Designing a nanobody against a biotin carboxyl carrier protein

This site poses a problem of mixed chemistry: flexible methionines, a proline and small alanines lie close to several glutamates, and a binder has to accommodate both greasy surface and negative charge within one footprint. The target was the biotin carboxyl carrier protein subunit of acetyl-CoA carboxylase from Burkholderiales, possibly just one domain of it.

Target sequence: MTKQITAPMAGTMWKVLVQEGERFAAGQSLAILESMKMEIPIESEVDGTVDKIMAPEGTVVDEGSVVLTWF

Starting nanobody: DVQLVESGGGLVQAGGSLRLSCAASGFTFSSYFMYWGRQAPGKGREWVSDINQSGDRKYYASSVKGRFTISRDNAKNTLYLQMNNLKPEDTALYYCVKPFRDSSGRRGEVWGQGTQVTVSS

Predicted structure:
Amino acid sequence: MTKQITAPMAGTMWKVLVQEGERFAAGQSLAILESMKMEIPIESEVDGTVDKIMAPEGTVVDEGSVVLTWF
Amino acid sequence: DVQLVESGGGLVQAGGSLRLSCAASGFTFSSYFMYWGRQAPGKGREWVSDINQSGDRKYYASSVKGRFTISRDNAKNTLYLQMNNLKPEDTALYYCVKPFRDSSGRRGEVWGQGTQVTVSS
């Protein structure tokens, strides 16, 4: 089964810090969103493994947009 | 004109609590996501929390999650931030923020004047 990491607000995906298949830990920054001229880290609250990157660098996102899926 | 007036800041000991308010006018408050941002001296602006139009979806920066609660009262055009278990690193000027899009579709935001929160150790 896969789960989703979503954006907390509208913005542009500035950096994606993980790759498909990569393990990550709770507290790890997975991506950085640019919004309001700020860098907004998108951090995991759990351990997991990246399934798919749904919002690669340069993607415009809204609140709730899926950034990546994980398992 | 859009006006955002923050209040409720002050000096508080570490571990204490404050409740910030933002009185909003000049727009249909209930139609917009609303944000709290902050800026510590010598640092850049930092997103703190945001809330959707109805108030049923709330988001927090990891540094404040579990300690701060955003809320809104659409009948009173007021945004709130309940801040508990305050730490010295929470010291900052706190801003109410309204997003907008201009006629060209570009994103922007209006920031209030801010209310100072100072947490002493």

All structures and outcomes here were computed from a model, so they are plausible predictions that no measurement has confirmed. Each design was made from, and compared with, the best sequence up to that point, called the parent sequence. The starting nanobody could not be placed reliably on the target.

The first design made the change Y59→R in CDR2, and predicted affinity stayed about the same. Neither version had a dependable binding mode, so there were no contacts by which to judge this swap of an aromatic ring for a positive charge. Y59 was retained.

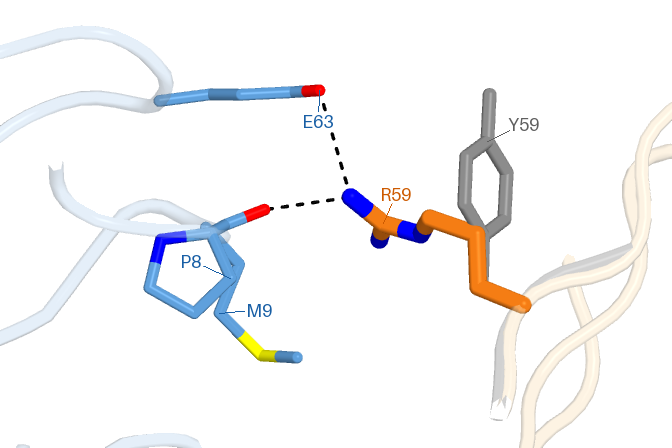
Y59→R near target P8, M9 and E63, with the old binder laid onto the new pose, the old side chain in gray, the new one in orange and target residues in blue. Each close-up shows one of several predicted models, with close polar atoms joined by dashes; some don't hold up in repeat predictions, and the text doesn't count them.

With R57→Q, also in CDR2, predicted affinity fell. Removing a positive charge could be unfavorable against an acidic target, but the placement was uncertain both before and after, leaving that a guess. The change was dropped.

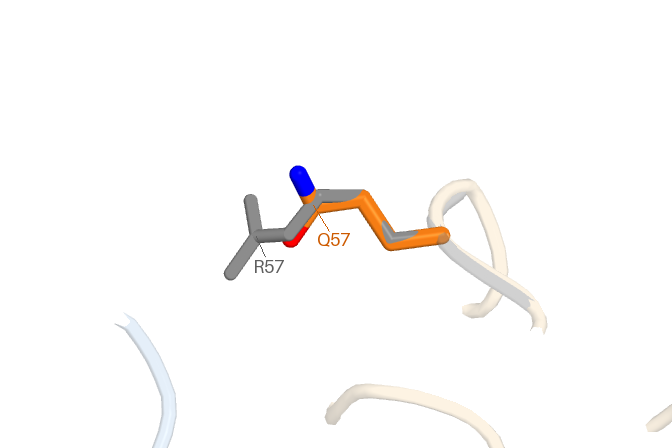
R57→Q with the old binder laid onto the new pose and no target residue close enough to draw.

The pair Y35→L/P99→F, in CDR1 and CDR3, outperformed the parent sequence in silico. A credible complex now emerged, in which L35 lay against target M9 and M36, and F99 against target A10 and M36. Leucine and phenylalanine offer purely nonpolar side chains that methionine can mold itself around, which probably suited this patch. Since they arrived together, neither can take the credit alone. Both were carried forward.

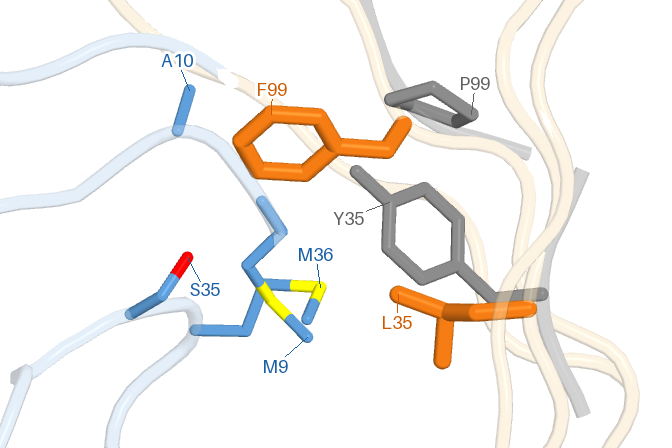
Y35→L/P99→F with target M9, A10, S35 and M36.

F33→R in CDR1 was predicted to bind far worse. The phenylalanine had rested against target M9 and E63, and with arginine the model no longer settled on a complex. A nearby glutamate might seem to invite a positive charge, but the position also bordered the methionine patch, where stripping water from a charged group was probably costly. The parent sequence stood.

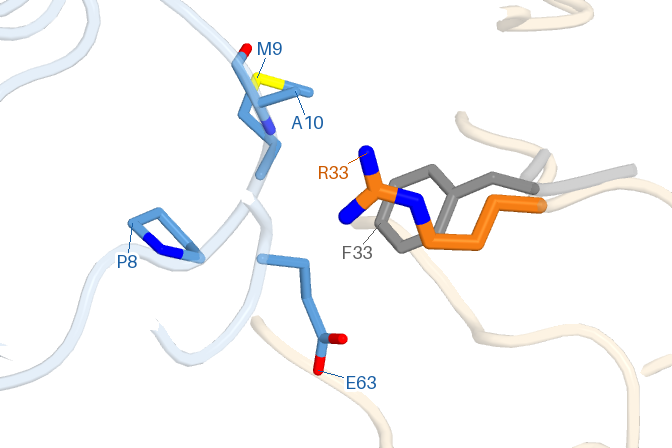
F33→R with target P8, M9, A10 and E63.

At the same position, F33→L raised predicted affinity and became part of the parent sequence. Leucine kept the contact with target E63 but gave up the one with M9, and binder R45 lost its contact with target M38. These losses do not explain the gain. One possibility is that a smaller, still nonpolar side chain let its neighbors fit more comfortably.

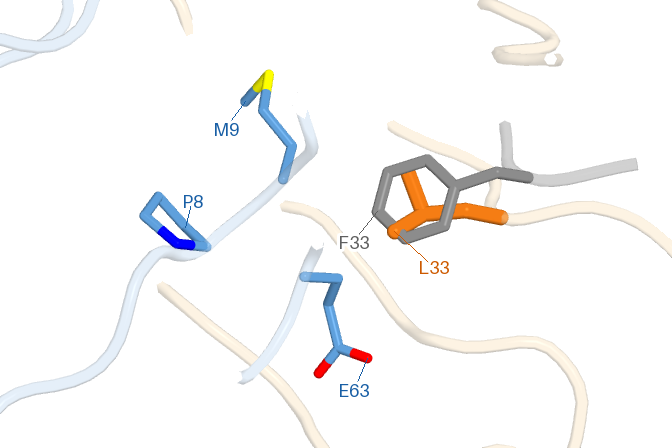
F33→L with target P8, M9 and E63.

Predicted affinity decreased sharply with Y59→E in CDR2. In the parent sequence, the tyrosine leaned on target P8 and E63 and made a hydrogen bond to E63. Glutamate removed the ring and brought like charges together, either of which could explain why no reliable complex remained. The change was discarded.

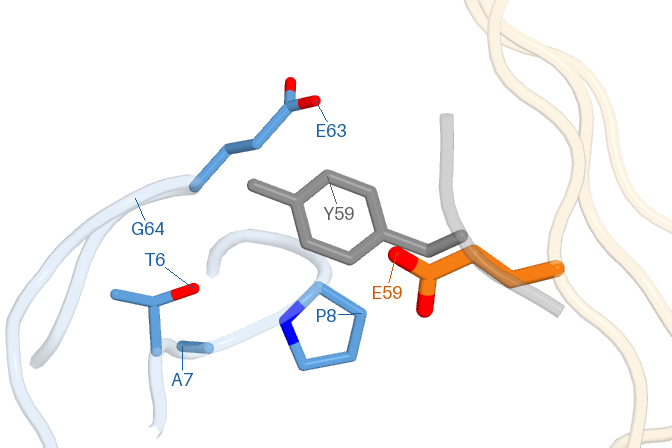
Y59→E with target T6, A7, P8, E63 and G64.

The design carrying L33→K/N52→Q, in CDR1 and CDR2, was far inferior by the score and was set aside. L33 had been in contact with target E63, which N52 only grazed, and the new design had no trustworthy placement. The result echoed the earlier positive charge at position 33, although the effect of lysine cannot be separated from that of glutamine.

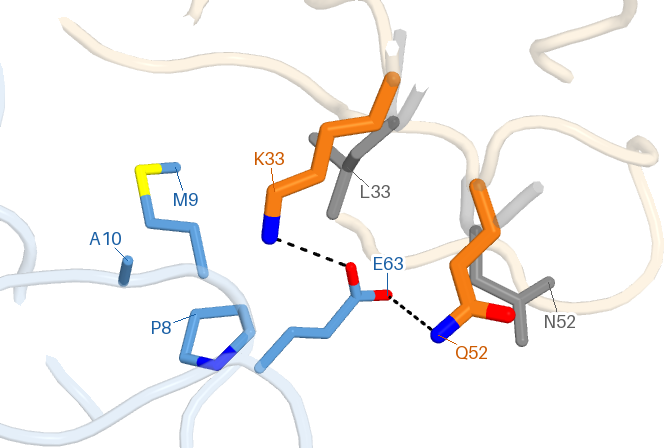
L33→K/N52→Q with target P8, M9, A10 and E63.

V97→W, at the base of CDR3, sent predicted affinity steeply down. Valine had only brushed target M36, so a larger hydrophobe might have extended that contact. Instead the binding mode became uncertain, perhaps because the bulky indole had no room so close to the nanobody's core. Valine stayed.

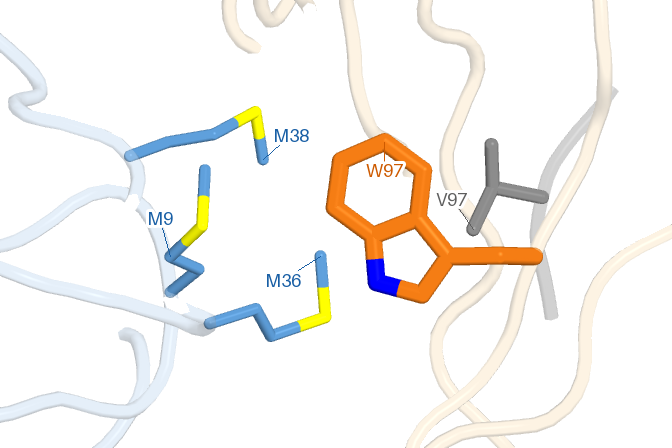
V97→W with target M9, M36 and M38.

F99→Y in CDR3 underperformed in silico by a wide margin. Phenylalanine had covered target A10 and M36, whereas the tyrosine version could not be placed with confidence. The two differ by just a hydroxyl, which suggests that this spot lacked either the space or a hydrogen bond partner for it. F99 was kept.

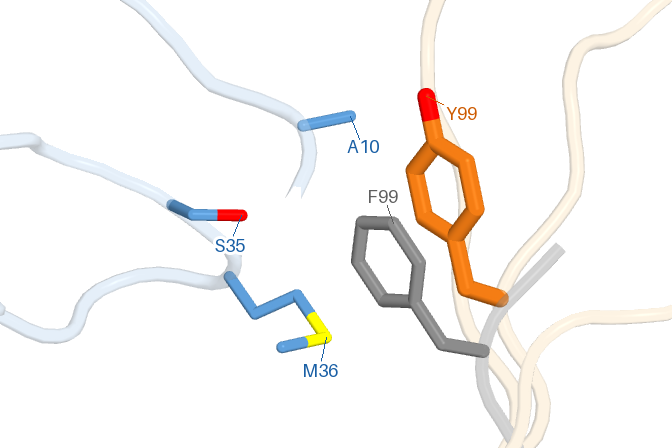
F99→Y with target A10, S35 and M36.

E109→M in CDR3 was predicted to bind worse and was not adopted. The glutamate had lain against target M36. Methionine reached both M36 and M38, and binder W47 also gained a contact with M38. However, binder L35 and F99 both lost M36, and binder R107 lost its salt bridge to target E34. The added hydrophobic contact seems to have come at the expense of a better arrangement nearby.

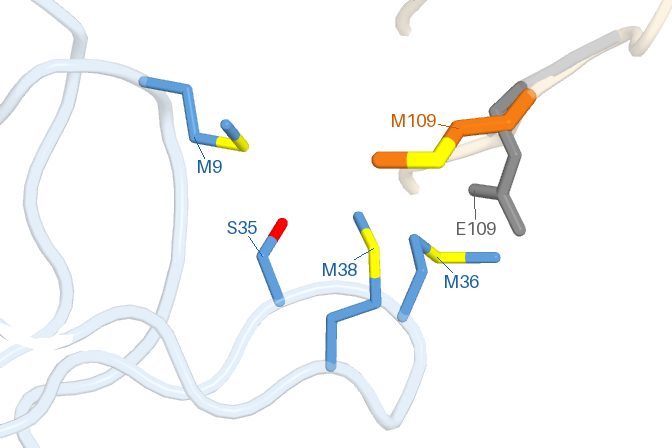
E109→M with target M9, S35, M36 and M38.

With Y59→V in CDR2, predicted affinity fell a long way, and the parent sequence again kept its tyrosine. The contacts with target P8 and E63 gave way to an unresolved binding mode. Valine is uncharged, so repulsion cannot account for every loss at this position. More likely, once a complex had formed, it depended on the reach of the ring, its hydrogen bond, or both.

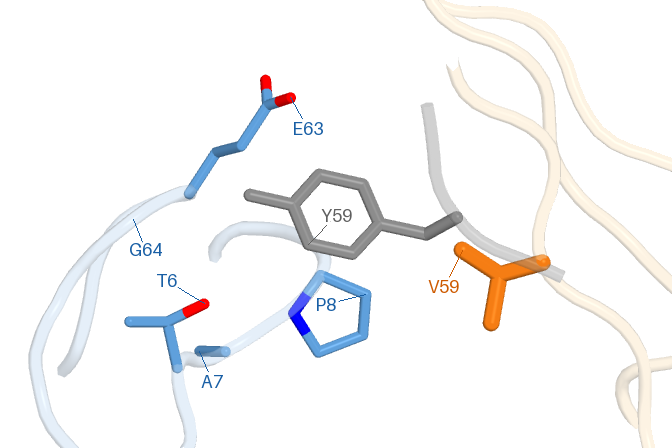
Y59→V with target T6, A7, P8, E63 and G64.

R101→I in CDR3 came out about level by the score. Arginine had formed a salt bridge with target D62, while isoleucine made only glancing contact with A10 and D62, and binder Y59 picked up target A7. The salt bridge may have been worth little, as is common for ion pairs exposed to water, or the new contact may have offset its loss. The parent sequence remained as it was.

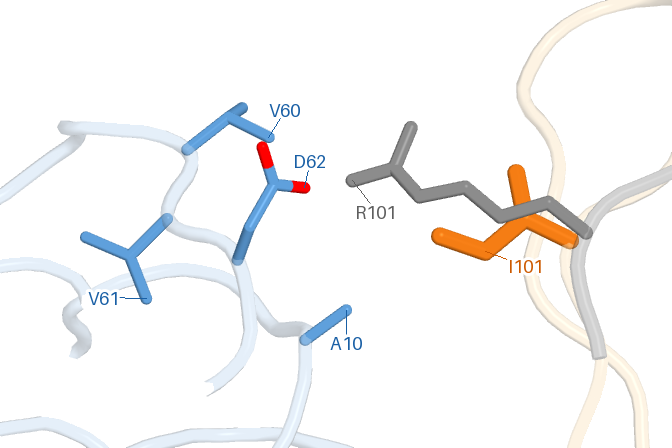
R101→I with target A10, V60, V61 and D62.

R57→F in CDR2 brought a large decrease in predicted affinity and was rejected. Arginine had lain along target E63 and formed a salt bridge with it, and with phenylalanine no convincing complex was found. Together with the earlier glutamine result, this suggests that the positive charge mattered here and that bulk could not replace it.

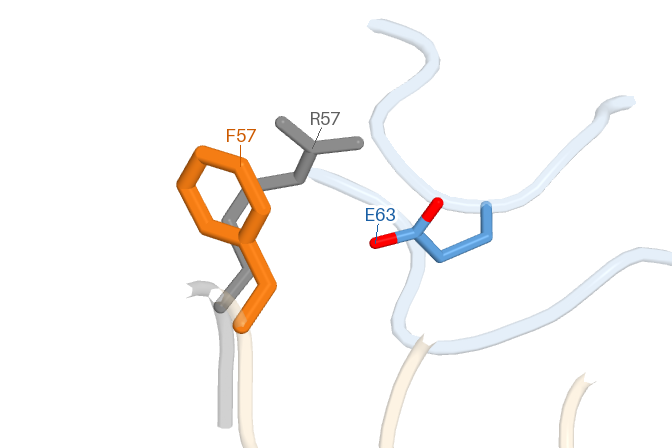
R57→F with target E63.

R107→G in CDR3 brought a large increase in predicted affinity and was carried forward. Arginine had contacted target A10 and G11 and formed a salt bridge with E34, while glycine made no lasting contact at all. Elsewhere, binder Y59 gained target A7, F99 gained M9, and R101 gained A10. Removing the long side chain, or giving the backbone more freedom, may have let the nanobody settle closer against this target loop.

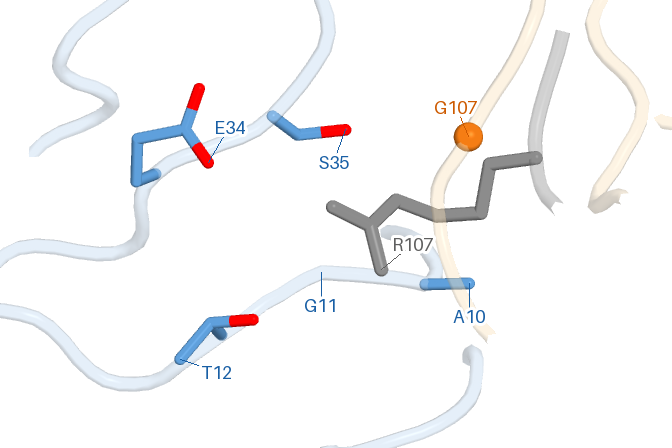
R107→G with target A10, G11, T12, E34 and S35.

The CDR2 change D50→R was predicted to bind much worse, so aspartate stayed. D50 had sat against target P8, and arginine left the complex poorly defined. A long side chain probably could not fit where a short one already met the proline, though the charge reversal may also have contributed.

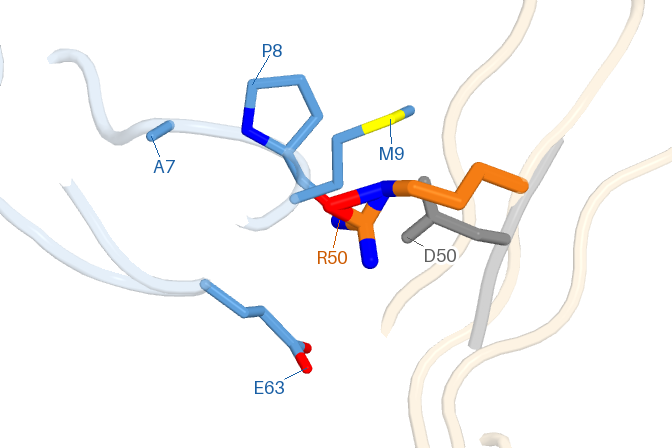
D50→R with target A7, P8, M9 and E63.

R57→G/F99→V, in CDR2 and CDR3, was greatly inferior by the score and was not kept. It removed both the arginine paired with target E63 and the ring spanning target M9, A10 and M36, and no reliable placement survived. Both positions had been sensitive to other single changes, but the share of each in this loss is unknown.

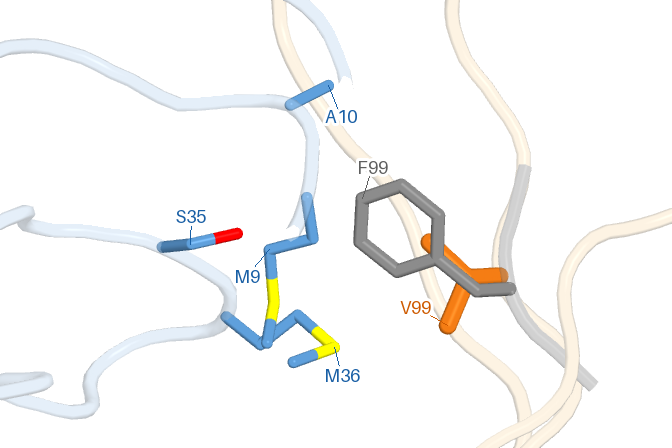
F99→V with target M9, A10, S35 and M36.

The best design overall carried F33→L/Y35→L/P99→F/R107→G. It was predicted to bind far better than the starting nanobody, with moderate confidence in the modelled interface.

Final sequence: DVQLVESGGGLVQAGGSLRLSCAASGFTFSSYLMLWGRQAPGKGREWVSDINQSGDRKYYASSVKGRFTISRDNAKNTLYLQMNNLKPEDTALYYCVKFFRDSSGRGGEVWGQGTQVTVSS

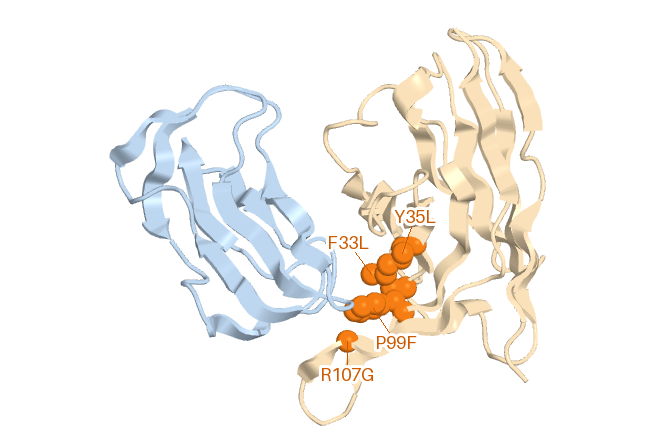
The whole final complex, with the target in pale blue, the binder in pale orange and the side chains that differ from the start as orange spheres.

For this target, the predictions favored a closely fitted nonpolar center. Binder L35 and F99 covered target M9 and M36, with F99 also on A10. Around them, framework W47 met target P8, M9 and I40, and framework W111 met M38, although neither tryptophan was varied. At binder position 33, beside target E63, leucine was preferred to phenylalanine.

They also favored specific polar partners for target E63: an arginine at binder position 57 for the salt bridge, and a tyrosine at 59 that hydrogen bonded to it while lying on target A7 and P8. Framework S62 and K65 added a hydrogen bond to target E43 and a salt bridge to target E45, respectively, both of untested importance. Salt bridges from CDR3 looked dispensable, since position 101 tolerated isoleucine and position 107 did much better in silico as glycine.

What the predictions advised against was a positive charge at binder position 33, a hydroxyl on the ring at 99, a neutral residue at 57, glutamate or valine at 59, and bulky replacements for D50 or V97. Even methionine at 109, a seeming match for this methionine-rich surface, was disfavored relative to glutamate, so a new contact is best judged together with what its neighbors gain or lose.